Researcher: The target is 6-carboxy-5,6,7,8-tetrahydropterin synthase from Elusimicrobiota: MKKVYLTQCGQFAARHGHGGTLAEASHEHNFHYEITFHGPLNEEGYLIDFRVLQDFFTHKINTRLHHADLNSLFSNPTTETLAIWLFERVQAKFPFVYSVKVAEESDRWIEYRGEE

The starting nanobody, numbered sequentially along its chain: EVQLQESGGGLVQAGGSLRLSCAASGRTSSIGTMGWFRQAPGKEREFVAEILWRGGITYYADSVKGRFTISRDNAKNTVYLQMNSLKPEDTAVYYCAADLKNVDSDDYWGQGTQVTVSS

Backbone model:
């Protein structure tokens, strides 16, 4: 059975603070993410129904993150914890989640593959 | 379809505690996440806490972490929000919410339960 990788990319601007109420919590930062799925094709020849995937990222991921204060979503929002948060939320809704990569205004990417 | 019913709201003095419950019925085997949001008068609805059905992983807004605890009873398809050390700023209508696995982005919401914290 043939298997494929599917990567959904996205971006958003959000605020976050590591020690709470500092000036960096008052500024938005640009984030880019890549969510990769890996698995077999279904009978119709794709890994995940594109319409369901697109709808999820538009309405459940981007709308929660864009222009948000990340501290309002979970505690201690670092690039690392955001990658974990994204992975776990996507895994709650979809099979075959392979990895999440996140970058915050940087050429450095944090990647989480669901490993404990 | 999933229906959600909240209970347990009320009036409490600052520093006190309340426990909210949310019972789910309908397509409960398809639940992916359940959680709590709140809306104070004149403010937008904000996230409070959630529990991911797979693995029981919990997330809390920074403003409630350490004071509120979300938990679930899988046998009853019910989630609870234990609210301790309540403050007047916690005053709001609390809504239970659920998302389903592998389904479009529809959110399911309860009707809300009022929590009022007096100083």
């Amino acid at each position: 059975m043939k298997k494929v990788y599917l990567t959904q990319c996205g971006q958003f601007a959000a605020r976050h603070g590591h020690g709470g109420t500092l000036a960096e919590a008052s500024h938005e930062h640009n984030f880019h993410y890549e969510i990769t799925f890996h698995g077999p094709l279904n009978e119709e020849g794709y890994l995940i129904d594109f319409r369901v995937l697109q709808d999820f990222f538009t309405h459940k991921i981007n709308t929660r993150l864009h222009h948000a204060d990340l501290n309002s979503l979970f505690s201690n929002p670092t690039t690392e914890t955001l990658a974990i948060w994204l992975f776990e939320r996507v895994q709650a809704k979809f099979p075959f989640v392979y990895s999440v990569k996140v970058a915050e205004e940087s050429d450095r990417w944090i990647e989480y593959r669901g490993e404990e | 379809e999933v229906q959600l019913q909240e209970s347990g709201g009320g009036l409490v003095q600052a520093g006190g505690s309340l426990r909210l419950s949310c019972a789910a019925s309908g397509r409960t085997s398809s639940i992916g996440t359940m959680g709590w949001f709140r809306q104070a008068p004149g403010k937008e609805r904000e996230f409070v806490a959630e529990i991911l059905w797979r693995g029981g992983i919990t997330y809390y807004a920074d403003s409630v972490k350490g004071r509120f605890t979300i938990s679930r009873d899988n046998a009853k398809n019910t989630v609870y929000l234990q609210m301790n050390s309540l403050k007047p700023e916690d005053t709001a209508v609390y809504y239970c919410a659920a998302d389903l696995k592998n389904v479009d982005s529809d959110d399911y919401w309860g009707q809300g339960t009022q929590v009022t914290v007096s100083s």

Modeller: Every structure and binding outcome here is predicted, not measured.

Researcher: After Lys101→Ile + Asn102→Val in the binder's CDR3, does it attach better?

Modeller: No, far less well, by prediction. Lys101 only grazes target Ala92 and Lys93, while Asn102 makes a backbone-to-backbone hydrogen bond with Lys93. The mutant has no reliable pose. Two β-branched side chains may distort the loop.

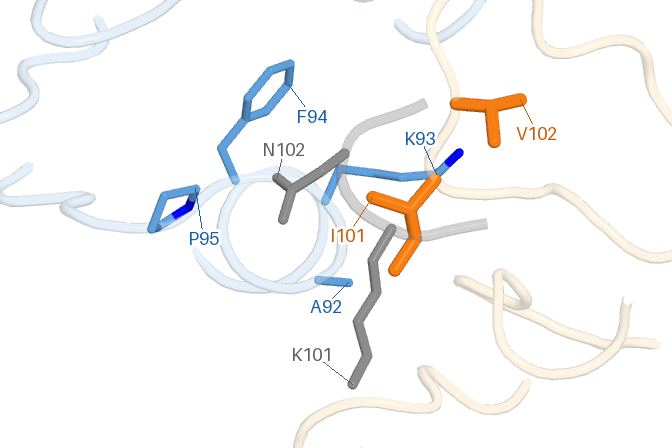
Lys101→Ile + Asn102→Val near target Ala92 and Lys93, with old side chains gray, new ones orange and target residues blue. In every panel, a dashed line is a polar contact in that particular model; a bond that most other predictions lack is treated as absent in the text.

Researcher: Is Asp99→Arg + Leu100→Phe, also in CDR3, an upgrade or a downgrade?

Modeller: A large predicted downgrade. Asp99 forms salt bridges with target Lys60 and Arg89, and Leu100's backbone hydrogen-bonds to target Lys93. No convincing complex emerges. Arginine probably repels that basic cluster, though phenylalanine may contribute.

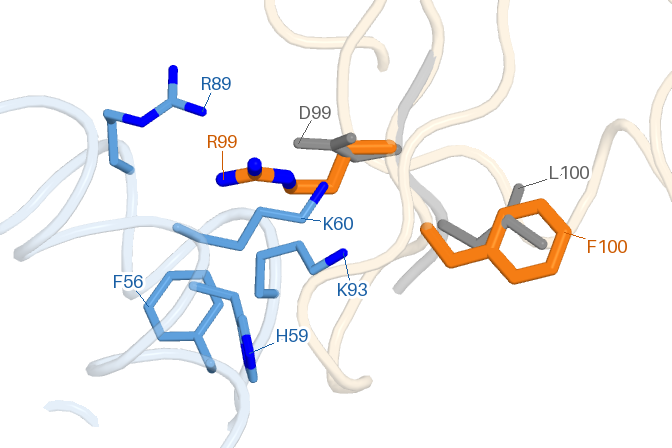
Asp99→Arg + Leu100→Phe near target Lys60, Arg89 and Lys93.

Researcher: Is Tyr59→Phe in CDR2 + Val103→Arg in CDR3 favourable?

Modeller: Yes, predicted favourable, and it becomes the incumbent. Tyr59 rests on target Phe74 and Trp85; Phe59 lies against Arg64, Leu65, Leu73 and Trp85, a largely nonpolar patch. Val103 hardly reaches the target, whereas Arg103 hydrogen-bonds to the backbone of its Pro40, Tyr46 and Leu47 and packs against Pro95 and Phe96. Either edit could supply the gain.

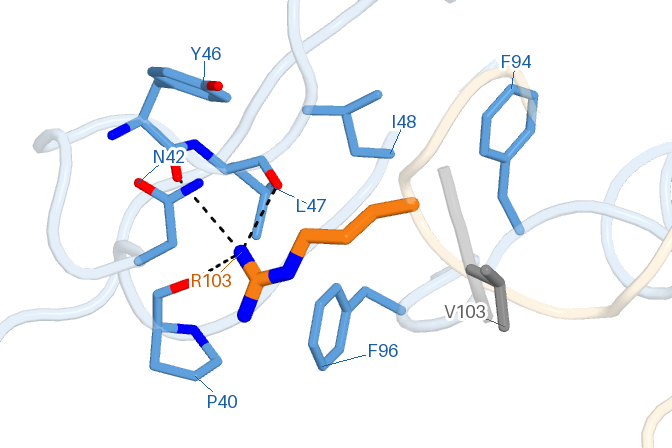
Val103→Arg near target Pro40, Tyr46, Leu47 and Phe96.

Researcher: Does Leu100→Gly + Ser105→Thr in CDR3 improve attachment?

Modeller: No, predicted attachment weakens. Position 100 loses its backbone hydrogen bond to target Lys93. Thr105 gains one, in place of serine's contact with target Val52. Glycine's flexibility may loosen the loop.

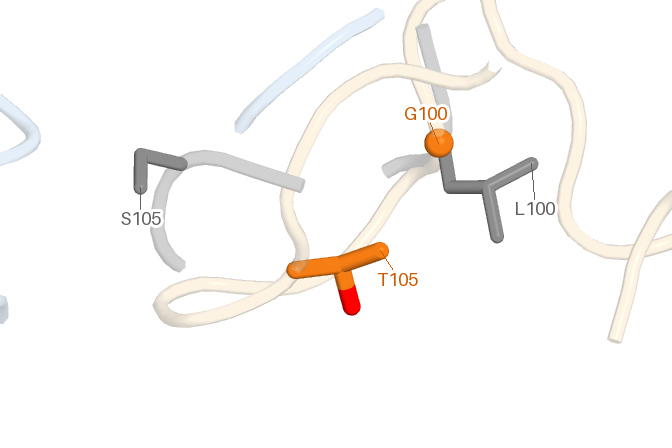
Leu100→Gly + Ser105→Thr in close-up.

Researcher: Upgrade or downgrade for Arg54→Tyr + Phe59→Tyr in CDR2?

Modeller: A predicted downgrade. Neither residue at 54 holds a steady contact. Tyr59 keeps target Trp85 but loses Arg64, Leu65 and Leu73, perhaps because its hydroxyl is hard to bury there. Binder Leu52 also leaves target Arg89, while binder Asp62 picks up target Ser72.

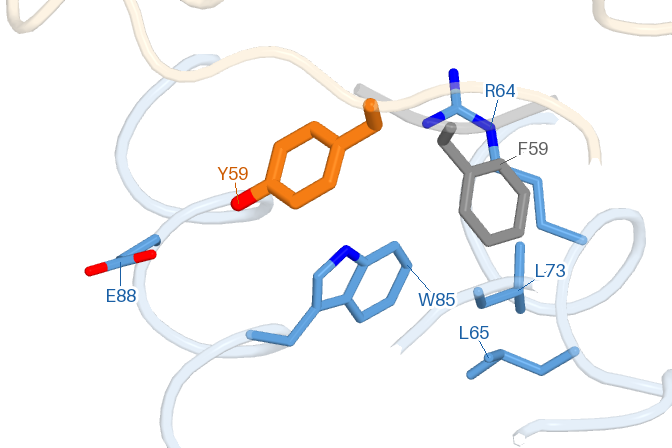
Phe59→Tyr near target Leu65, Leu73 and Trp85.

Researcher: Is Gly32→Glu in CDR1 + Asp99→Pro a favourable change?

Modeller: No, strongly unfavourable in the prediction, with no dependable pose. Gly32 only brushes target Ala92. Proline cannot replace Asp99's salt bridges to target Lys60 and Arg89, and it constrains the backbone; either effect could matter, as could the added bulk at 32.

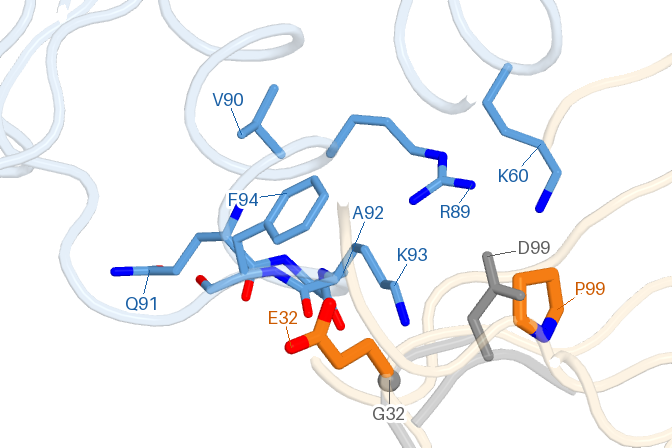
Gly32→Glu + Asp99→Pro near target Lys60, Arg89 and Ala92.

Researcher: With Leu52→Met + Ile57→Val in CDR2, does the binder attach better?

Modeller: Yes, it is predicted to, and this is the new incumbent. Met52 keeps leucine's packing against target Glu88 and Arg89 and adds Trp85. Position 57 just skims Trp85 and Glu88 either way. Flexible methionine may fit this helix better, but neither edit is tested alone.

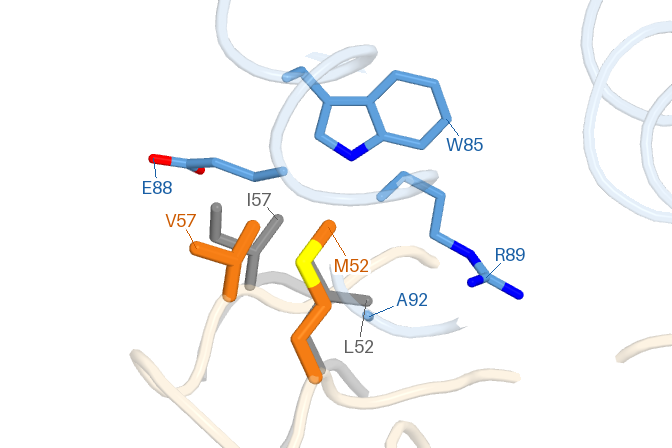
Leu52→Met + Ile57→Val near target Trp85, Glu88 and Arg89.

Researcher: Which way does Asp99→Val + Leu100→Ala go?

Modeller: A steep predicted downgrade. In the incumbent, Asp99 pairs with target Lys60 and Lys93, and Leu100's backbone also bonds to Lys93. The mutant finds no trustworthy pose. Even without a charge reversal, losing the acid appears costly, although position 100 again changes too.

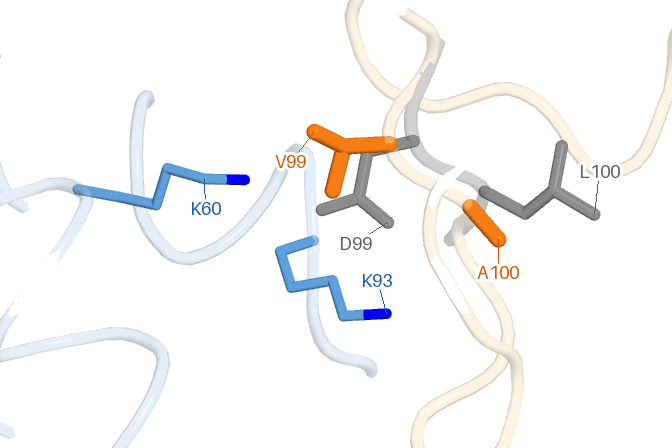
Asp99→Val + Leu100→Ala near target Lys60 and Lys93.

Researcher: Is Thr33→Phe, alone in CDR1, favourable?

Modeller: No, it is predicted to be very unfavourable. Threonine lightly touches target Arg89 and Ala92, and phenylalanine leaves the pose uncertain. A light contact need not mean spare room: the ring may crowd the helix or neighbouring binder loops.

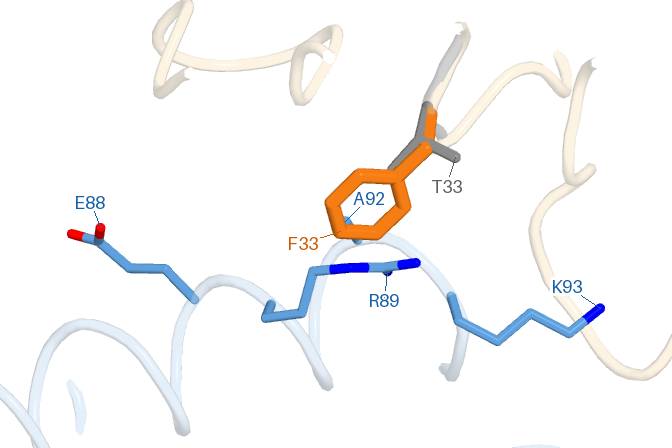
Thr33→Phe near target Arg89 and Ala92.

Researcher: Does Asp99→Glu make it attach better?

Modeller: Yes, predicted attachment improves, and Glu99 joins the incumbent. Its salt bridges go to target Lys60 and Arg89 rather than Lys60 and Lys93, and it still packs against Lys93. Aspartate reaches Arg89 in earlier designs, so the extra methylene may offer better geometry more than reach. The gain comes despite binder Met52 losing target Trp85.

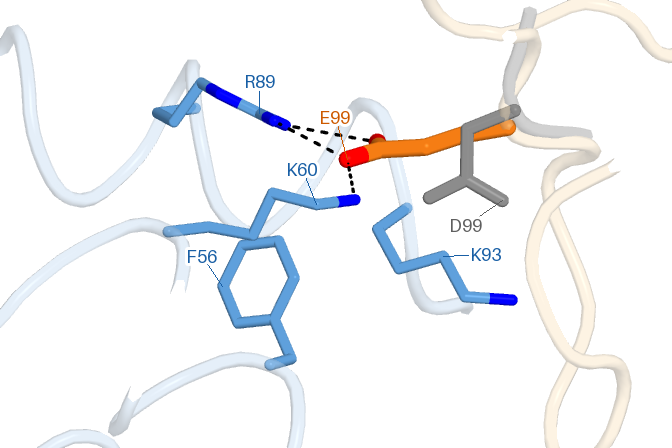
Asp99→Glu near target Lys60, Arg89 and Lys93.

Researcher: Is Asn102→Gln + Ser105→Trp an upgrade or a downgrade?

Modeller: A severe predicted downgrade. Asn102 now holds target Lys93 through the backbone pairing and a further hydrogen bond, and Ser105's backbone bonds to it too. The mutant has no credible placement. Larger side chains may disrupt the loop around that lysine.

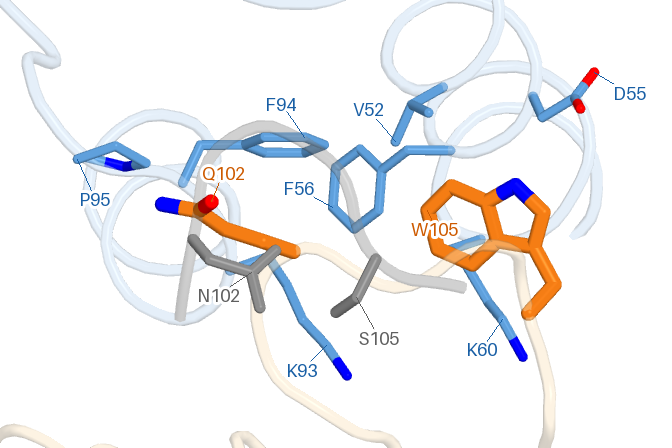
Asn102→Gln + Ser105→Trp near target Val52 and Lys93.

Researcher: Is Val57→Lys + Phe59→Tyr favourable?

Modeller: No, predicted unfavourable. Lys57 turns a faint contact with target Trp85 into a salt bridge with Glu88. However, Tyr59 keeps only target Phe74, losing Arg64, Leu65, Leu73 and Trp85, and binder framework Lys65 loses its hydrogen bond to Leu73's backbone. A second setback involving tyrosine suggests the hydroxyl is the problem.

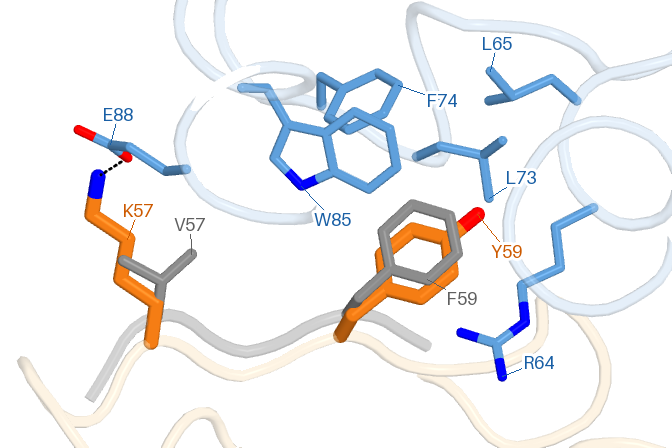
Val57→Lys + Phe59→Tyr near target Leu73, Phe74, Trp85 and Glu88.

Researcher: Does attachment improve with Thr33→Met + Asp106→Thr in CDR3?

Modeller: No, it is predicted to fall sharply, with no settled pose. Removing Asp106's charge near target Asp55 should ease repulsion. But methionine, like phenylalanine, enlarges position 33 beside target Arg89 and Ala92, so crowding is plausible.

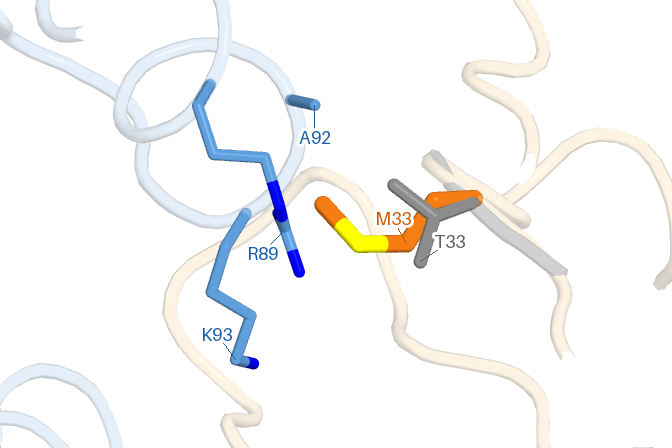
Thr33→Met near target Arg89, Ala92 and Lys93.

Researcher: Upgrade or downgrade for Arg103→Asn + Asp106→Tyr?

Modeller: A major predicted downgrade, without a reliable complex. Besides its hydrogen bonds to target Pro40, Tyr46 and Leu47, the incumbent's Arg103 packs against Asn42, Ile48, Pro95 and Phe96 and pairs backbones with Asp49. Asparagine is probably too short for that network, whatever Tyr106 does near target Asp55.

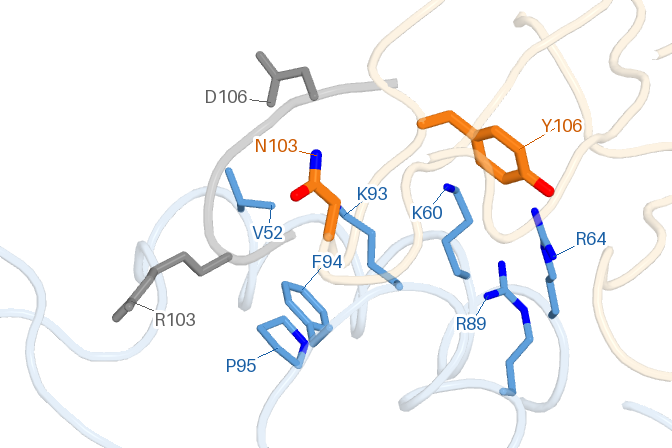
Arg103→Asn + Asp106→Tyr near target Val52, Phe94 and Pro95.

Researcher: Is Arg103→Lys + Asp104→Asn favourable?

Modeller: No, unfavourable as modelled. Lys103 loses the network and merely brushes target Val52. Asn104 packs on Val52 instead of hydrogen-bonding to target Tyr46. Binder Lys101 also lets go of target Gln91 and Ala92, and binder Lys65 of target Leu73. Positive charge alone seems insufficient; arginine's flat guanidinium can donate hydrogen bonds in several directions.

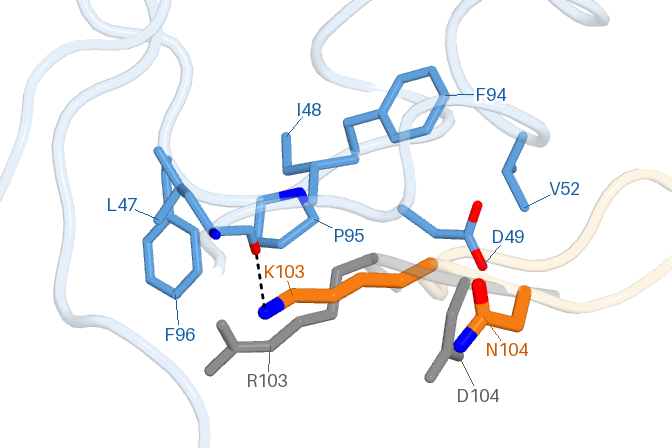
Arg103→Lys + Asp104→Asn near target Leu47, Asp49 and Val52.

Researcher: After Arg103→Ser + Asp106→Glu, does it attach better?

Modeller: No, predicted attachment is much poorer, and the pose is unresolved. Serine is too small to span arginine's contacts, while glutamate retains the negative charge that Asp106 holds near target Asp55. Losing arginine is the likelier cause.

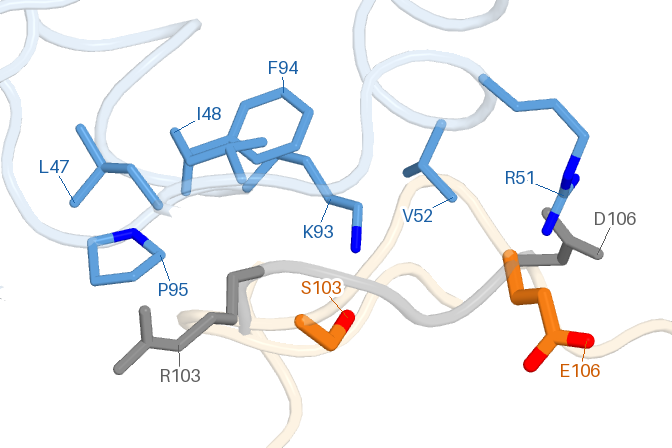
Arg103→Ser + Asp106→Glu near target Leu47, Ile48 and Val52.

Researcher: Is Asp104→Thr + Ser105→Thr an upgrade or a downgrade?

Modeller: Neither; a predicted sideways move, so the incumbent stays. Thr104 gives up the hydrogen bond to target Tyr46 but takes over the backbone bond to target Lys93 from position 105, which now scarcely touches anything. Binder Arg103 loses target Asn42. The loop seems to tolerate this exchange.

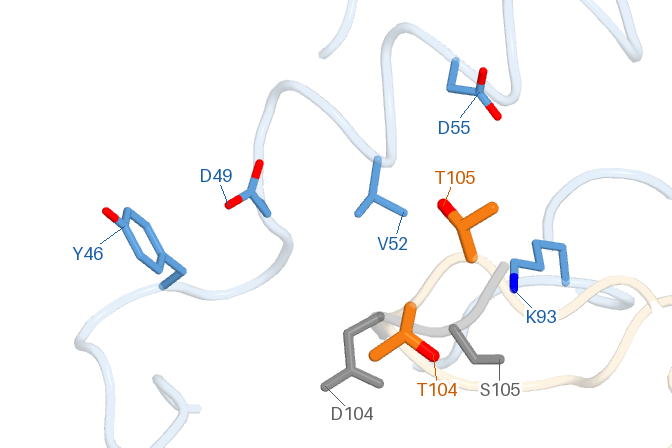
Asp104→Thr + Ser105→Thr near target Tyr46, Asp55 and Lys93.

Researcher: Is Gly32→Leu + Asn102→Gln favourable?

Modeller: No, heavily unfavourable by prediction, with no convincing pose. Leucine adds bulk where glycine grazes target Ala92, and glutamine may upset Asn102's hydrogen bonds with target Lys93. Both positions appear in other large losses, but never alone.

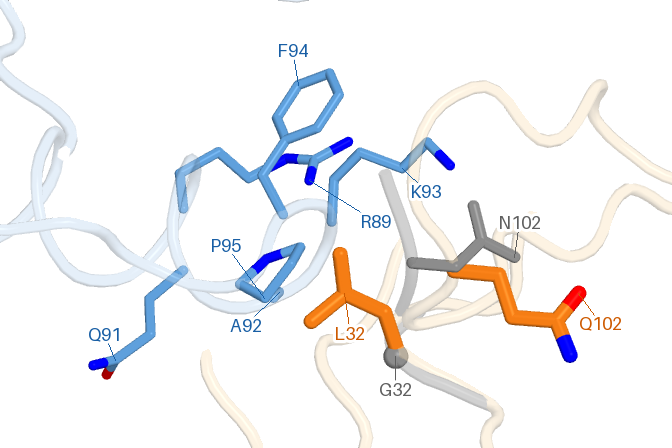
Gly32→Leu + Asn102→Gln near target Ala92 and Lys93.

Researcher: Which design is best overall, and what does this target want?

Modeller: The incumbent carrying Leu52→Met + Ile57→Val + Tyr59→Phe + Asp99→Glu + Val103→Arg is predicted to bind far better than the start, with a confidently modelled interface: EVQLQESGGGLVQAGGSLRLSCAASGRTSSIGTMGWFRQAPGKEREFVAEIMWRGGVTFYADSVKGRFTISRDNAKNTVYLQMNSLKPEDTAVYYCAAELKNRDSDDYWGQGTQVTVSS

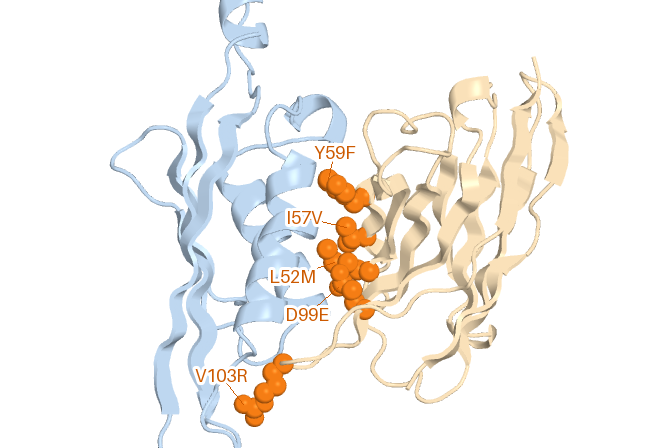
The final complex, target pale blue and binder pale orange, with side chains that differ from the start as orange spheres.

Modeller: The predictions favour binder acids facing the target's basic residues: Glu99 with Lys60 and Arg89, Glu50 with Arg64 and Arg89, and Asp107 with Lys60. They favour Phe59 on the target patch around Leu65, Leu73, Phe74 and Trp85, with Met52 against target Glu88 and Arg89. In CDR3, they favour Arg103 bonding to the target's loop backbone, and Leu100 and Asn102 holding target Lys93.

They disfavour mutants that remove the acid at binder position 99, replace Arg103 or Asn102, restore Tyr59, or enlarge Gly32 or Thr33. Most of those warnings come from paired edits; only Thr33→Phe is shown to be harmful alone.